# Fitting a nanobody to the helices and strands of ParE

How can a binder cover exposed hydrophobic side chains without burying the charges beside them unpaired? That was the problem posed by the ParE toxin from Algoriphagus, part of a type II toxin-antitoxin system, whose site mixed aromatic, aliphatic and acidic residues. All structures and outcomes here were computed, and none came from an assay.

The target: MEFVWTYNASEEYIQILEYLEKKWSLRVANKFVQDVDEKLELLLTNYYTFQKVEEKKVQKFLINKHITLFYLVEGKKIVLLHFWNNSQDPNKLSL

The starting nanobody: QVQLQESGGGLVQPGGSLRLSCAASGTGRTLYYMGWYRQAPGKERELVASILGKTFIKYAESVEGRFTISRDNVKNTLYLQMNSLKPEDTAMYYCRDIGYDSWGQGTQVTVSS

Modelled complex:
Amino acid sequence: MEFVWTYNASEEYIQILEYLEKKWSLRVANKFVQDVDEKLELLLTNYYTFQKVEEKKVQKFLINKHITLFYLVEGKKIVLLHFWNNSQDPNKLSL
Amino acid sequence: QVQLQESGGGLVQPGGSLRLSCAASGTGRTLYYMGWYRQAPGKERELVASILGKTFIKYAESVEGRFTISRDNVKNTLYLQMNSLKPEDTAMYYCRDIGYDSWGQGTQVTVSS
């Protein structure tokens, strides 16, 4: 099981980190990196523990109170689609 | 004050391998965004590989498939495994803490017959 970072997810991840660093601090940005790593590890643990996976269906996972990860599972890949700011207009989300 | 110290450079024949290490000291925190850069004579310094957290890794196209970046957060050490080395890989290699914009002193890699 491996993570695949789409172009959109990669760009959004970097943009969030740049915003957090500039607006707040490197410590806040580092905390977000830790949150993402922990949640991605949880996704792997849930996959190996339960082995029940909805193939090719977009799913969401709360990273923290501000950011939601959108992803799907395809075979042995967890494809990261978007890091979404929860305060944005949900009608602007393109899945 | 974060201090970065590269090691593992040297002279190697084409097709050979080297493993670079970058030890970080002067901080107790994990350095979340790290990278390797290189500079050949007369050229600009270029990104070779970066790692953000545990899972977000990028490589320069010229090294993809041959080089592997990794980290050991317990030892606070960044690695670059360089395989199938080519003369074009000859450069001074620098470790960088991208988050804090700190650089190491560099370690020379020379690939020559």

A script chose the mutations, applying each step to the best sequence so far, the working design. Mutated residues belong to the nanobody, numbered sequentially along its chain, and their contact partners belong to ParE.

## Tyr33Thr and Gly53Asn

Tyr33 in CDR1 grazed Ile14, while Gly53 in CDR2 lay lightly against Val33 and Asp37. The pair ranked worse. Thr33 hydrogen-bonded to Asn30 and Asn53 to Tyr13, but the pose shifted and the nanobody's Leu52 lost its packing against Tyr13 and Leu17. The polar gains apparently did not cover that loss.

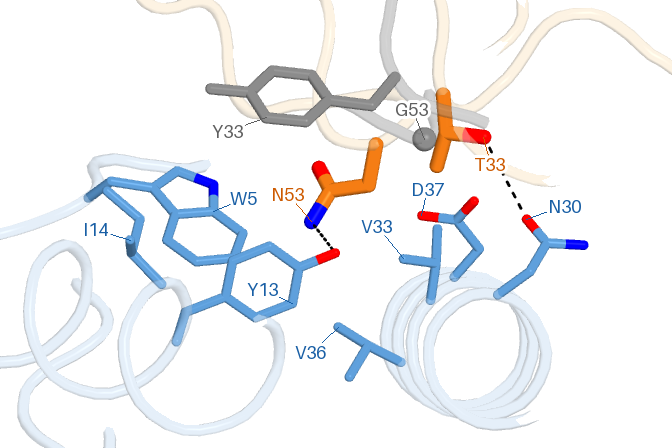
Gly53Asn and Tyr33Thr near ParE's Trp5, Tyr13, Asn30 and Val33, with old side chains gray, new ones orange and target residues blue. The close-ups each come from a single predicted structure, whose polar contacts are dashed; a bond that most other predictions lack is treated as absent in the text.

## Gly53Lys

Next, the glycine beside Val33 and Asp37 became lysine. Predicted affinity fell sharply. No reliable pose emerged, despite the nearby acid, perhaps for lack of room.

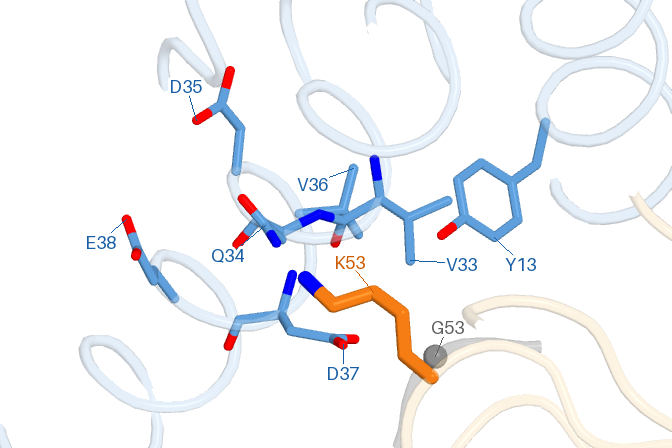
Gly53Lys laid onto the earlier pose, near ParE's Val33 and Asp37.

## Gly53Tyr

Tyrosine brought a ring to the same light contact. This ranked far worse. The model found no dependable placement, consistent with crowding against the helix.

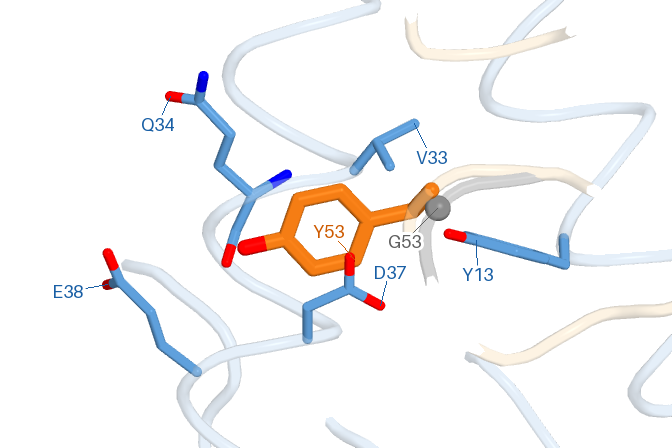
Gly53Tyr laid onto the earlier pose, near ParE's Tyr13, Val33 and Asp37.

## Gly53Leu

Leucine offered an aliphatic partner for Val33, which glycine only brushed. The modelled interaction became much weaker, and the pose was uncertain. With charged, aromatic and aliphatic replacements all faring badly, the position probably needed glycine's smallness or backbone freedom.

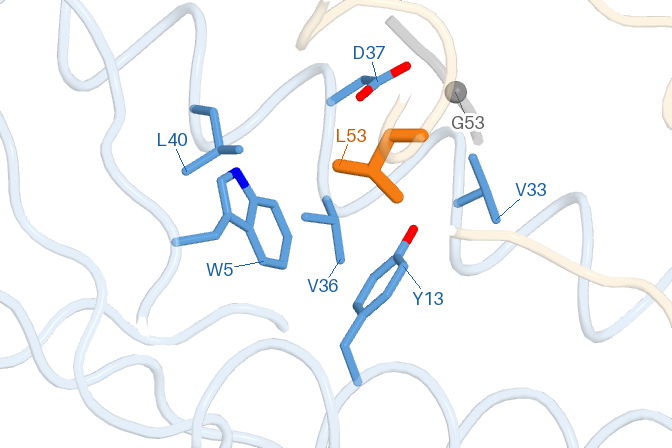
Gly53Leu near ParE's Trp5, Tyr13, Val33 and Asp37.

## Leu52Phe and Phe56Met

In CDR2, Leu52 rested on Tyr13, Leu17 and Val33, and Phe56 on Trp5, Ser10, Tyr13 and Ile14. Changing both was expected to reduce affinity greatly. No credible complex formed, so neither mutation could be singled out.

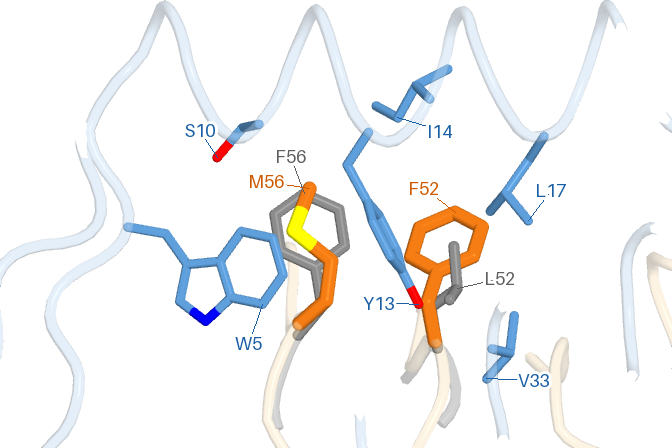
Phe56Met and Leu52Phe near ParE's Trp5, Tyr13, Ile14 and Leu17.

## Phe56Pro and Gly99Leu

Proline replaced the ring covering Trp5 and Tyr13, while leucine replaced a CDR3 glycine that skimmed Leu26. The variant ranked worse. In a different pose, Leu99 met Asn30 and Pro56 held no lasting contact, suggesting that a hydrophobic anchor had gone.

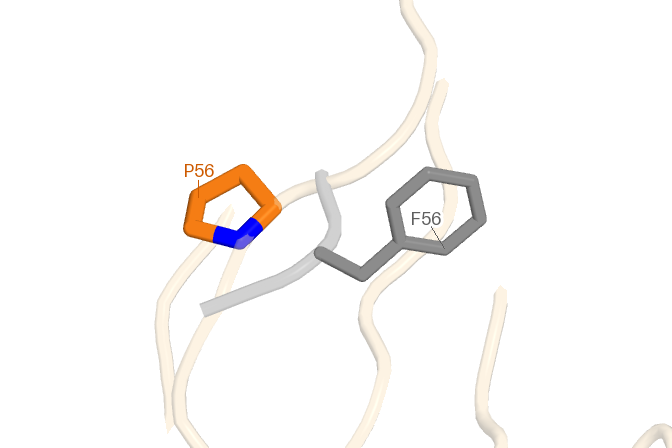
Phe56Pro, with the old binder laid onto the new pose and no target residue close enough to draw.

## Arg29Ser and Gly99Leu

Arg29 in CDR1 had no steady partner, and Gly99 still just reached Leu26. This combination was expected to enhance affinity and became the working design. Ser29 made no steady contact either, but Leu99 settled against Leu17. Added hydrophobic burial was a plausible reason, though neither mutation was tested alone.

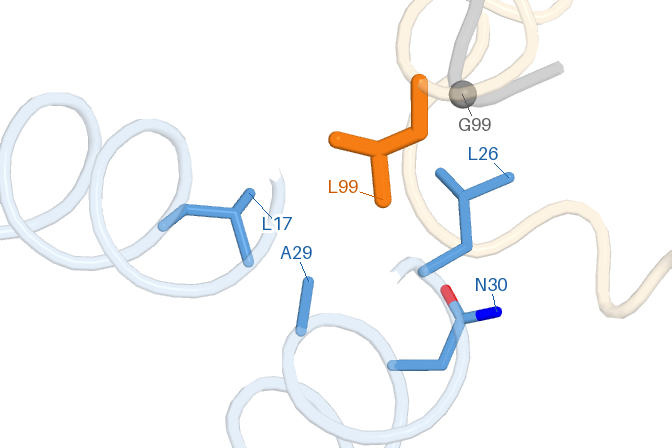
Gly99Leu near ParE's Leu17, Leu26, Ala29 and Asn30.

## Leu52Phe

The leucine against Tyr13, Leu17 and Val33 now changed by itself. The modelled interaction grew stronger, and Phe52 was carried forward. It kept Tyr13 and Leu17 but not Val33, while the nanobody's Tyr33 gained Ala29. The ring probably suited this hydrophobic patch, casting suspicion on Phe56Met in the earlier pair, although the background differed.

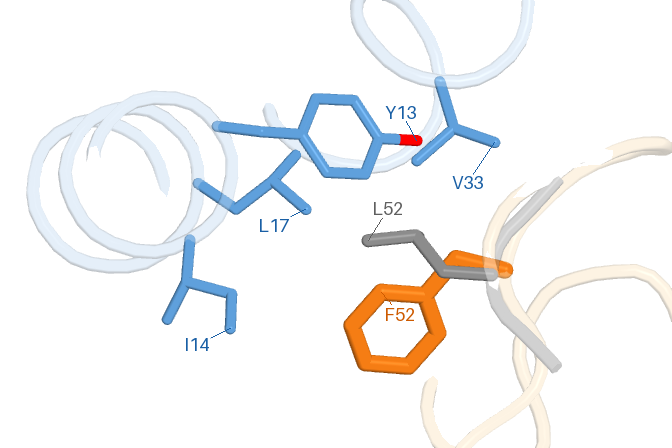
Leu52Phe near ParE's Tyr13, Ile14, Leu17 and Val33.

## Gly53Lys and Thr55Tyr

Gly53 sat by Val33 and Asp37, while Thr55 touched Phe3 and hydrogen-bonded to Trp5 at the target's strands. The result ranked far worse. The nanobody docked differently, with Lys53 salt-bridged to Glu21 and Tyr55 against Leu26, Ala29, Asn30 and Val33. Given its earlier showing, lysine may have forced the move.

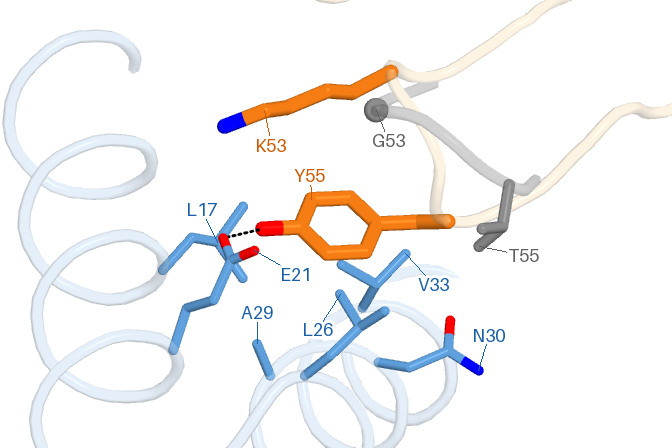
Thr55Tyr and Gly53Lys near ParE's Glu21, Leu26 and Val33, with the old binder laid onto the new pose.

## Phe52Asp, Phe56Arg, Lys58Phe and Leu99Ala

The two phenylalanines covered the patch around Tyr13, Lys58 paired with Glu11 and touched Ile14, and Leu99 now lay against Arg27 and Asn30. Predicted binding weakened drastically. No trustworthy pose remained, plausibly because charges replaced hydrophobic contacts just as a salt bridge was removed.

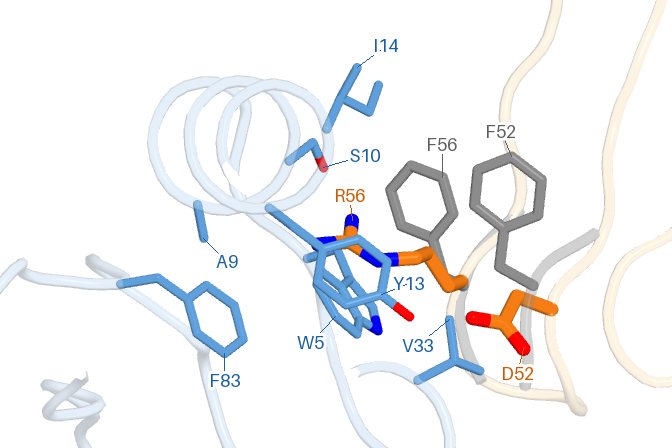
Phe56Arg and Phe52Asp laid onto the earlier pose, near ParE's Trp5, Tyr13 and Ile14.

## Thr55Ile and Lys58Phe

Thr55 hydrogen-bonded to Trp5, and Lys58 complemented Glu11. Making both hydrophobic was expected to reduce affinity severely. The pose was unresolved, and losing either polar side chain could have contributed.

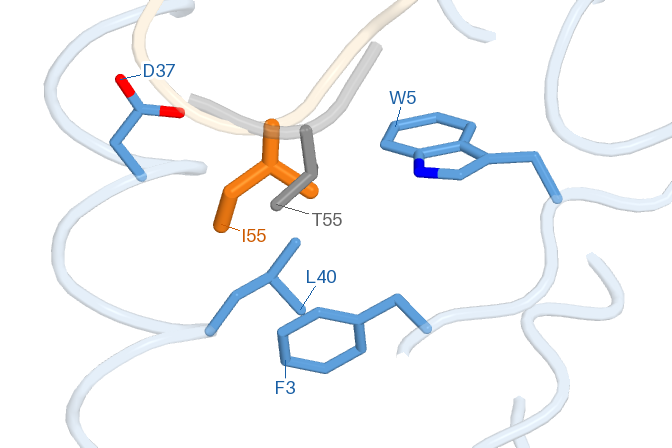
Thr55Ile near ParE's Phe3, Trp5, Asp37 and Leu40.

## Tyr32His and Leu99Trp

Tyr32 in CDR1 brushed Val33, and Leu99 leaned on Arg27 and Asn30. The design ranked far worse. His32 reached Asn30, and Trp99 spread over Leu17, Glu21, Leu26 and Ala29, but the nanobody's Tyr33 left Ala29 and Thr55 lost a hydrogen bond to Trp5. These changes did not readily explain so large a drop.

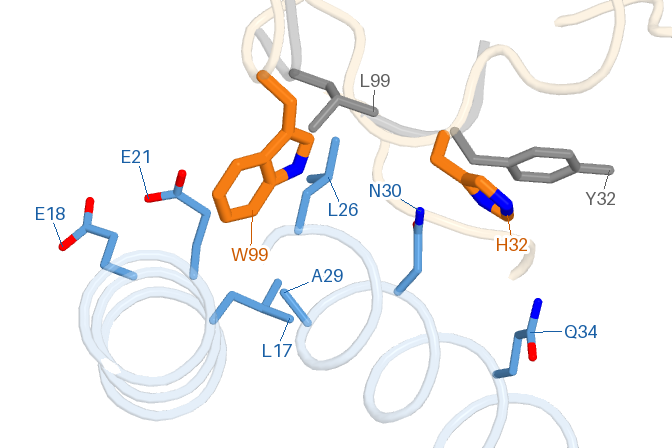
Leu99Trp and Tyr32His near ParE's Leu17, Glu21, Leu26 and Asn30, with the old binder laid onto the new pose.

## Tyr33Pro and Leu99Phe

Tyr33 contacted Ala29 and Asn30, the latter shared with Leu99. The modelled interaction got weaker. Phe99 found Leu17, Glu18 and Glu21, but Pro33 had no steady partner, and a shifted pose took the nanobody's Phe52 off its packing with Tyr13 and Leu17. That disturbance probably outweighed the gains.

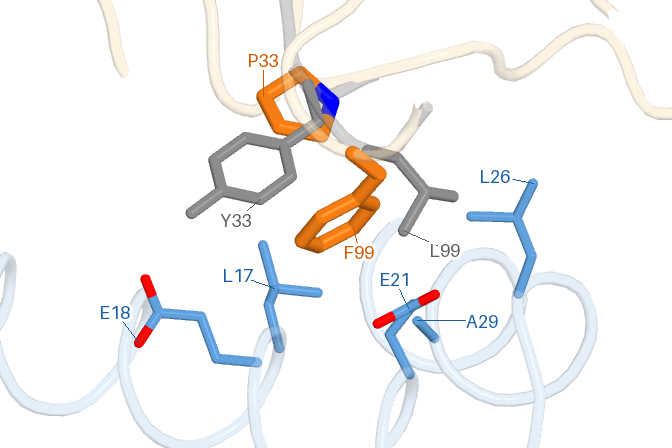
Leu99Phe and Tyr33Pro near ParE's Leu17, Glu18 and Glu21, with the old binder laid onto the new pose.

## Phe56Asn and Leu99Gly

Phe56 covered Trp5, Ser10, Tyr13 and Ile14, while Leu99 met Arg27 and Asn30. This pair ranked much worse. The model could not place the nanobody reliably, probably because too much hydrophobic surface had been removed.

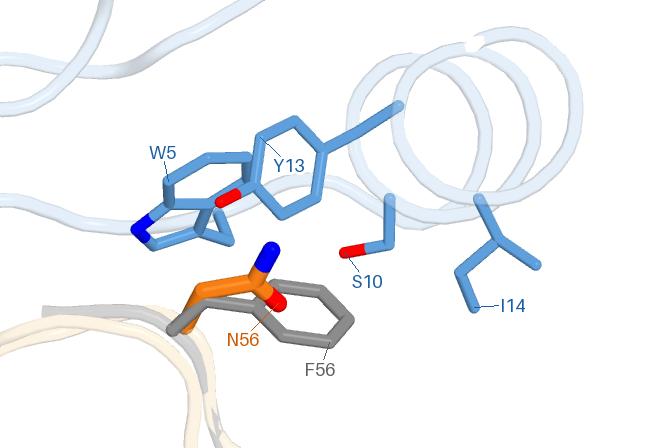
Phe56Asn laid onto the earlier pose, near ParE's Trp5, Ser10, Tyr13 and Ile14.

## Tyr33Ala, Phe52Arg, Lys54Tyr and Ile98Val

Tyr33 touched Ala29 and Asn30, Phe52 covered Tyr13 and Leu17, Lys54 engaged Asp37 and Glu41, and Ile98 grazed Leu26. Expected affinity dropped steeply. No convincing pose appeared. Putting a charge on the hydrophobic patch and removing one from beside the acids were both plausible causes.

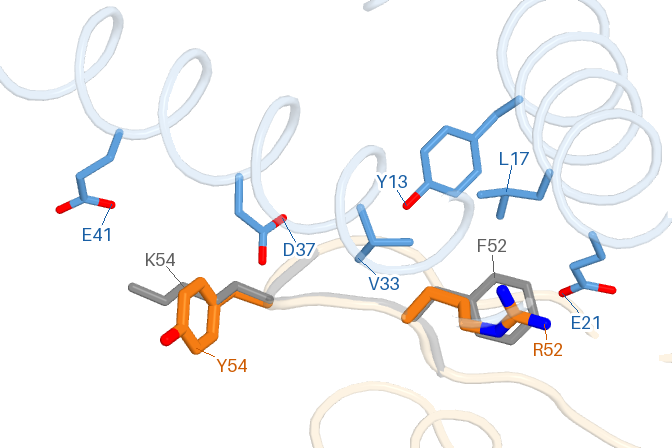
Phe52Arg and Lys54Tyr near ParE's Tyr13, Leu17, Asp37 and Glu41.

## Leu31Ile, Phe52Leu, Thr55Tyr and Phe56Leu

Leu31 had no steady contact, Phe52 and Phe56 shared Tyr13, and Thr55 met Phe3 and Trp5. Together these mutations ranked better, giving a new working design.

Tyr55 kept the backbone hydrogen bond to Trp5 and extended from Phe3 to Asp37, Leu40 and Leu44. Leu52 regained Val33, Leu56 retained Trp5, Ser10 and Tyr13, and Ile31 stayed out of contact. The nanobody's Tyr32 also gained a hydrogen bond to Gln34. Filling the space between strand and helix probably helped, though no mutation was isolated.

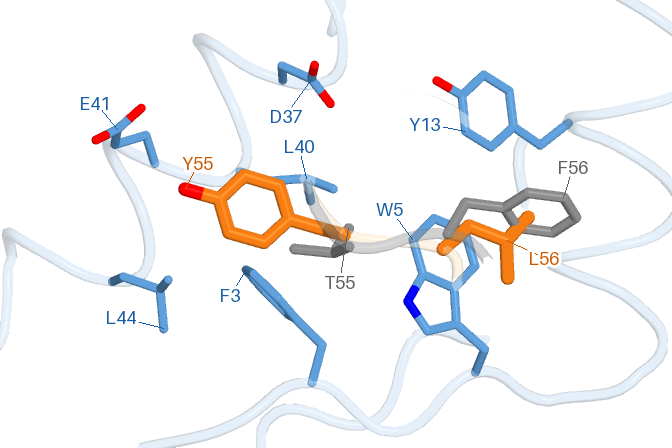
Thr55Tyr and Phe56Leu near ParE's Phe3, Trp5, Tyr13, Leu40 and Leu44.

## Leu56Ile

The leucine against Trp5, Ser10 and Tyr13 became its isomer. The modelled interaction became far weaker. Ile56 lost Ser10, while the nanobody's Tyr55 lost its backbone bond to Trp5 and Lys58 its salt bridge to Glu11. Branching next to the backbone may have distorted the loop.

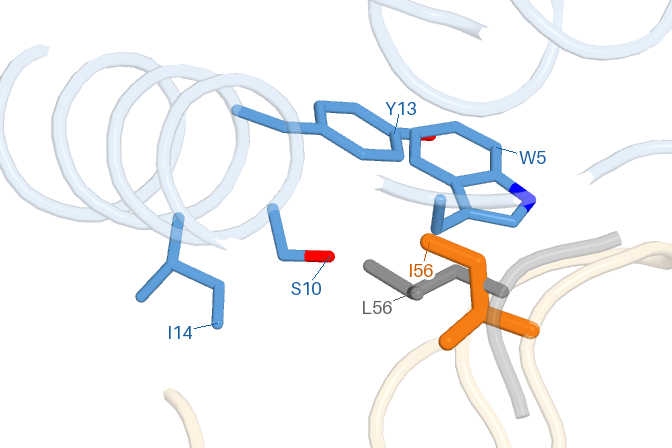
Leu56Ile near ParE's Trp5, Ser10, Tyr13 and Ile14.

## Tyr55Thr and Lys58Asn

Tyr55 spanned Phe3, Asp37, Leu40 and Leu44, and Lys58 paired with Glu11. The change was expected to reduce affinity. Thr55 reached only Phe3 and Trp5, Asn58 had no lasting partner, and the nanobody's Leu99 left Glu18 and Glu21. Lost packing and lost charge pairing could both have mattered.

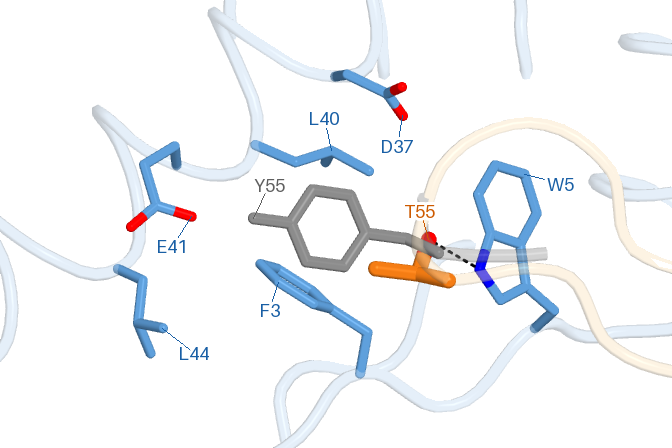
Tyr55Thr near ParE's Phe3, Trp5, Leu40 and Leu44.

## Ser29Ala and Tyr55Leu

Ser29 just brushed Asn30, while Tyr55 lay between Phe3 and the helix bearing Leu44. The variant ranked far worse. Ala29 had no steady contact, and Leu55 kept Phe3, Leu40 and the backbone bond to Trp5 but missed Asp37 and Leu44. Shorter reach may have contributed, but the contacts did not explain why the threonine variant had suffered less.

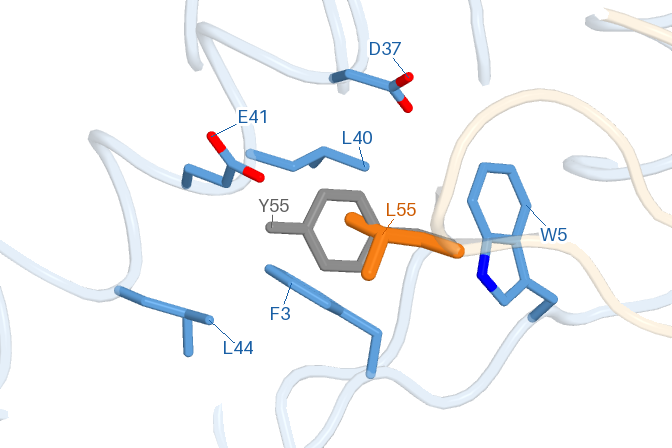
Tyr55Leu near ParE's Phe3, Asp37, Leu40 and Leu44.

## What the predictions favored

The best design carried Arg29Ser, Leu31Ile, Thr55Tyr, Phe56Leu and Gly99Leu. It ranked far better than the start, with a confidently predicted interface.

Its sequence: QVQLQESGGGLVQPGGSLRLSCAASGTGSTIYYMGWYRQAPGKERELVASILGKYLIKYAESVEGRFTISRDNVKNTLYLQMNSLKPEDTAMYYCRDILYDSWGQGTQVTVSS

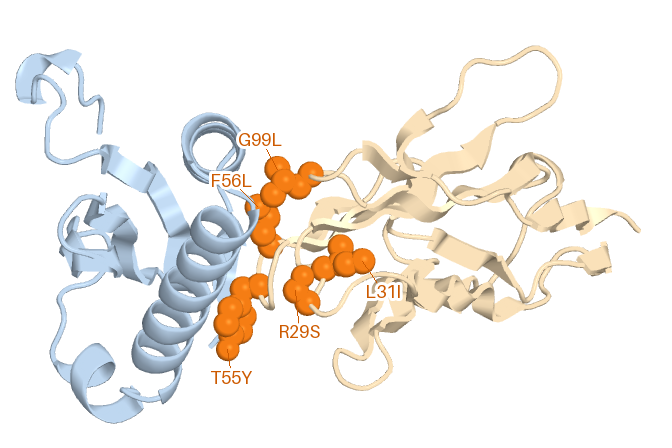
The final complex, with ParE pale blue, the nanobody pale orange and side chains that differ from the start as orange spheres.

The predictions favored a hydrophobic CDR2: leucine or phenylalanine at 52 against ParE's Tyr13 and Leu17, the same choices at 56 against Trp5, and tyrosine at 55 reaching Phe3, Leu40 and Leu44. Around that core, the nanobody's Lys54 and Lys58 paired with Glu41 and Glu11, Tyr32 bonded to Gln34, and Tyr33 and Leu99 covered Leu17, though these positions were only ever changed alongside others.

The clearest things to avoid were a side chain in place of Gly53 and isoleucine at 56. Combinations that put charges into the core, removed either lysine or placed a large ring at 99 also ranked worse. Overall, the models favored well-fitted hydrophobic side chains around a glycine, with positive charges facing the target's acidic rim.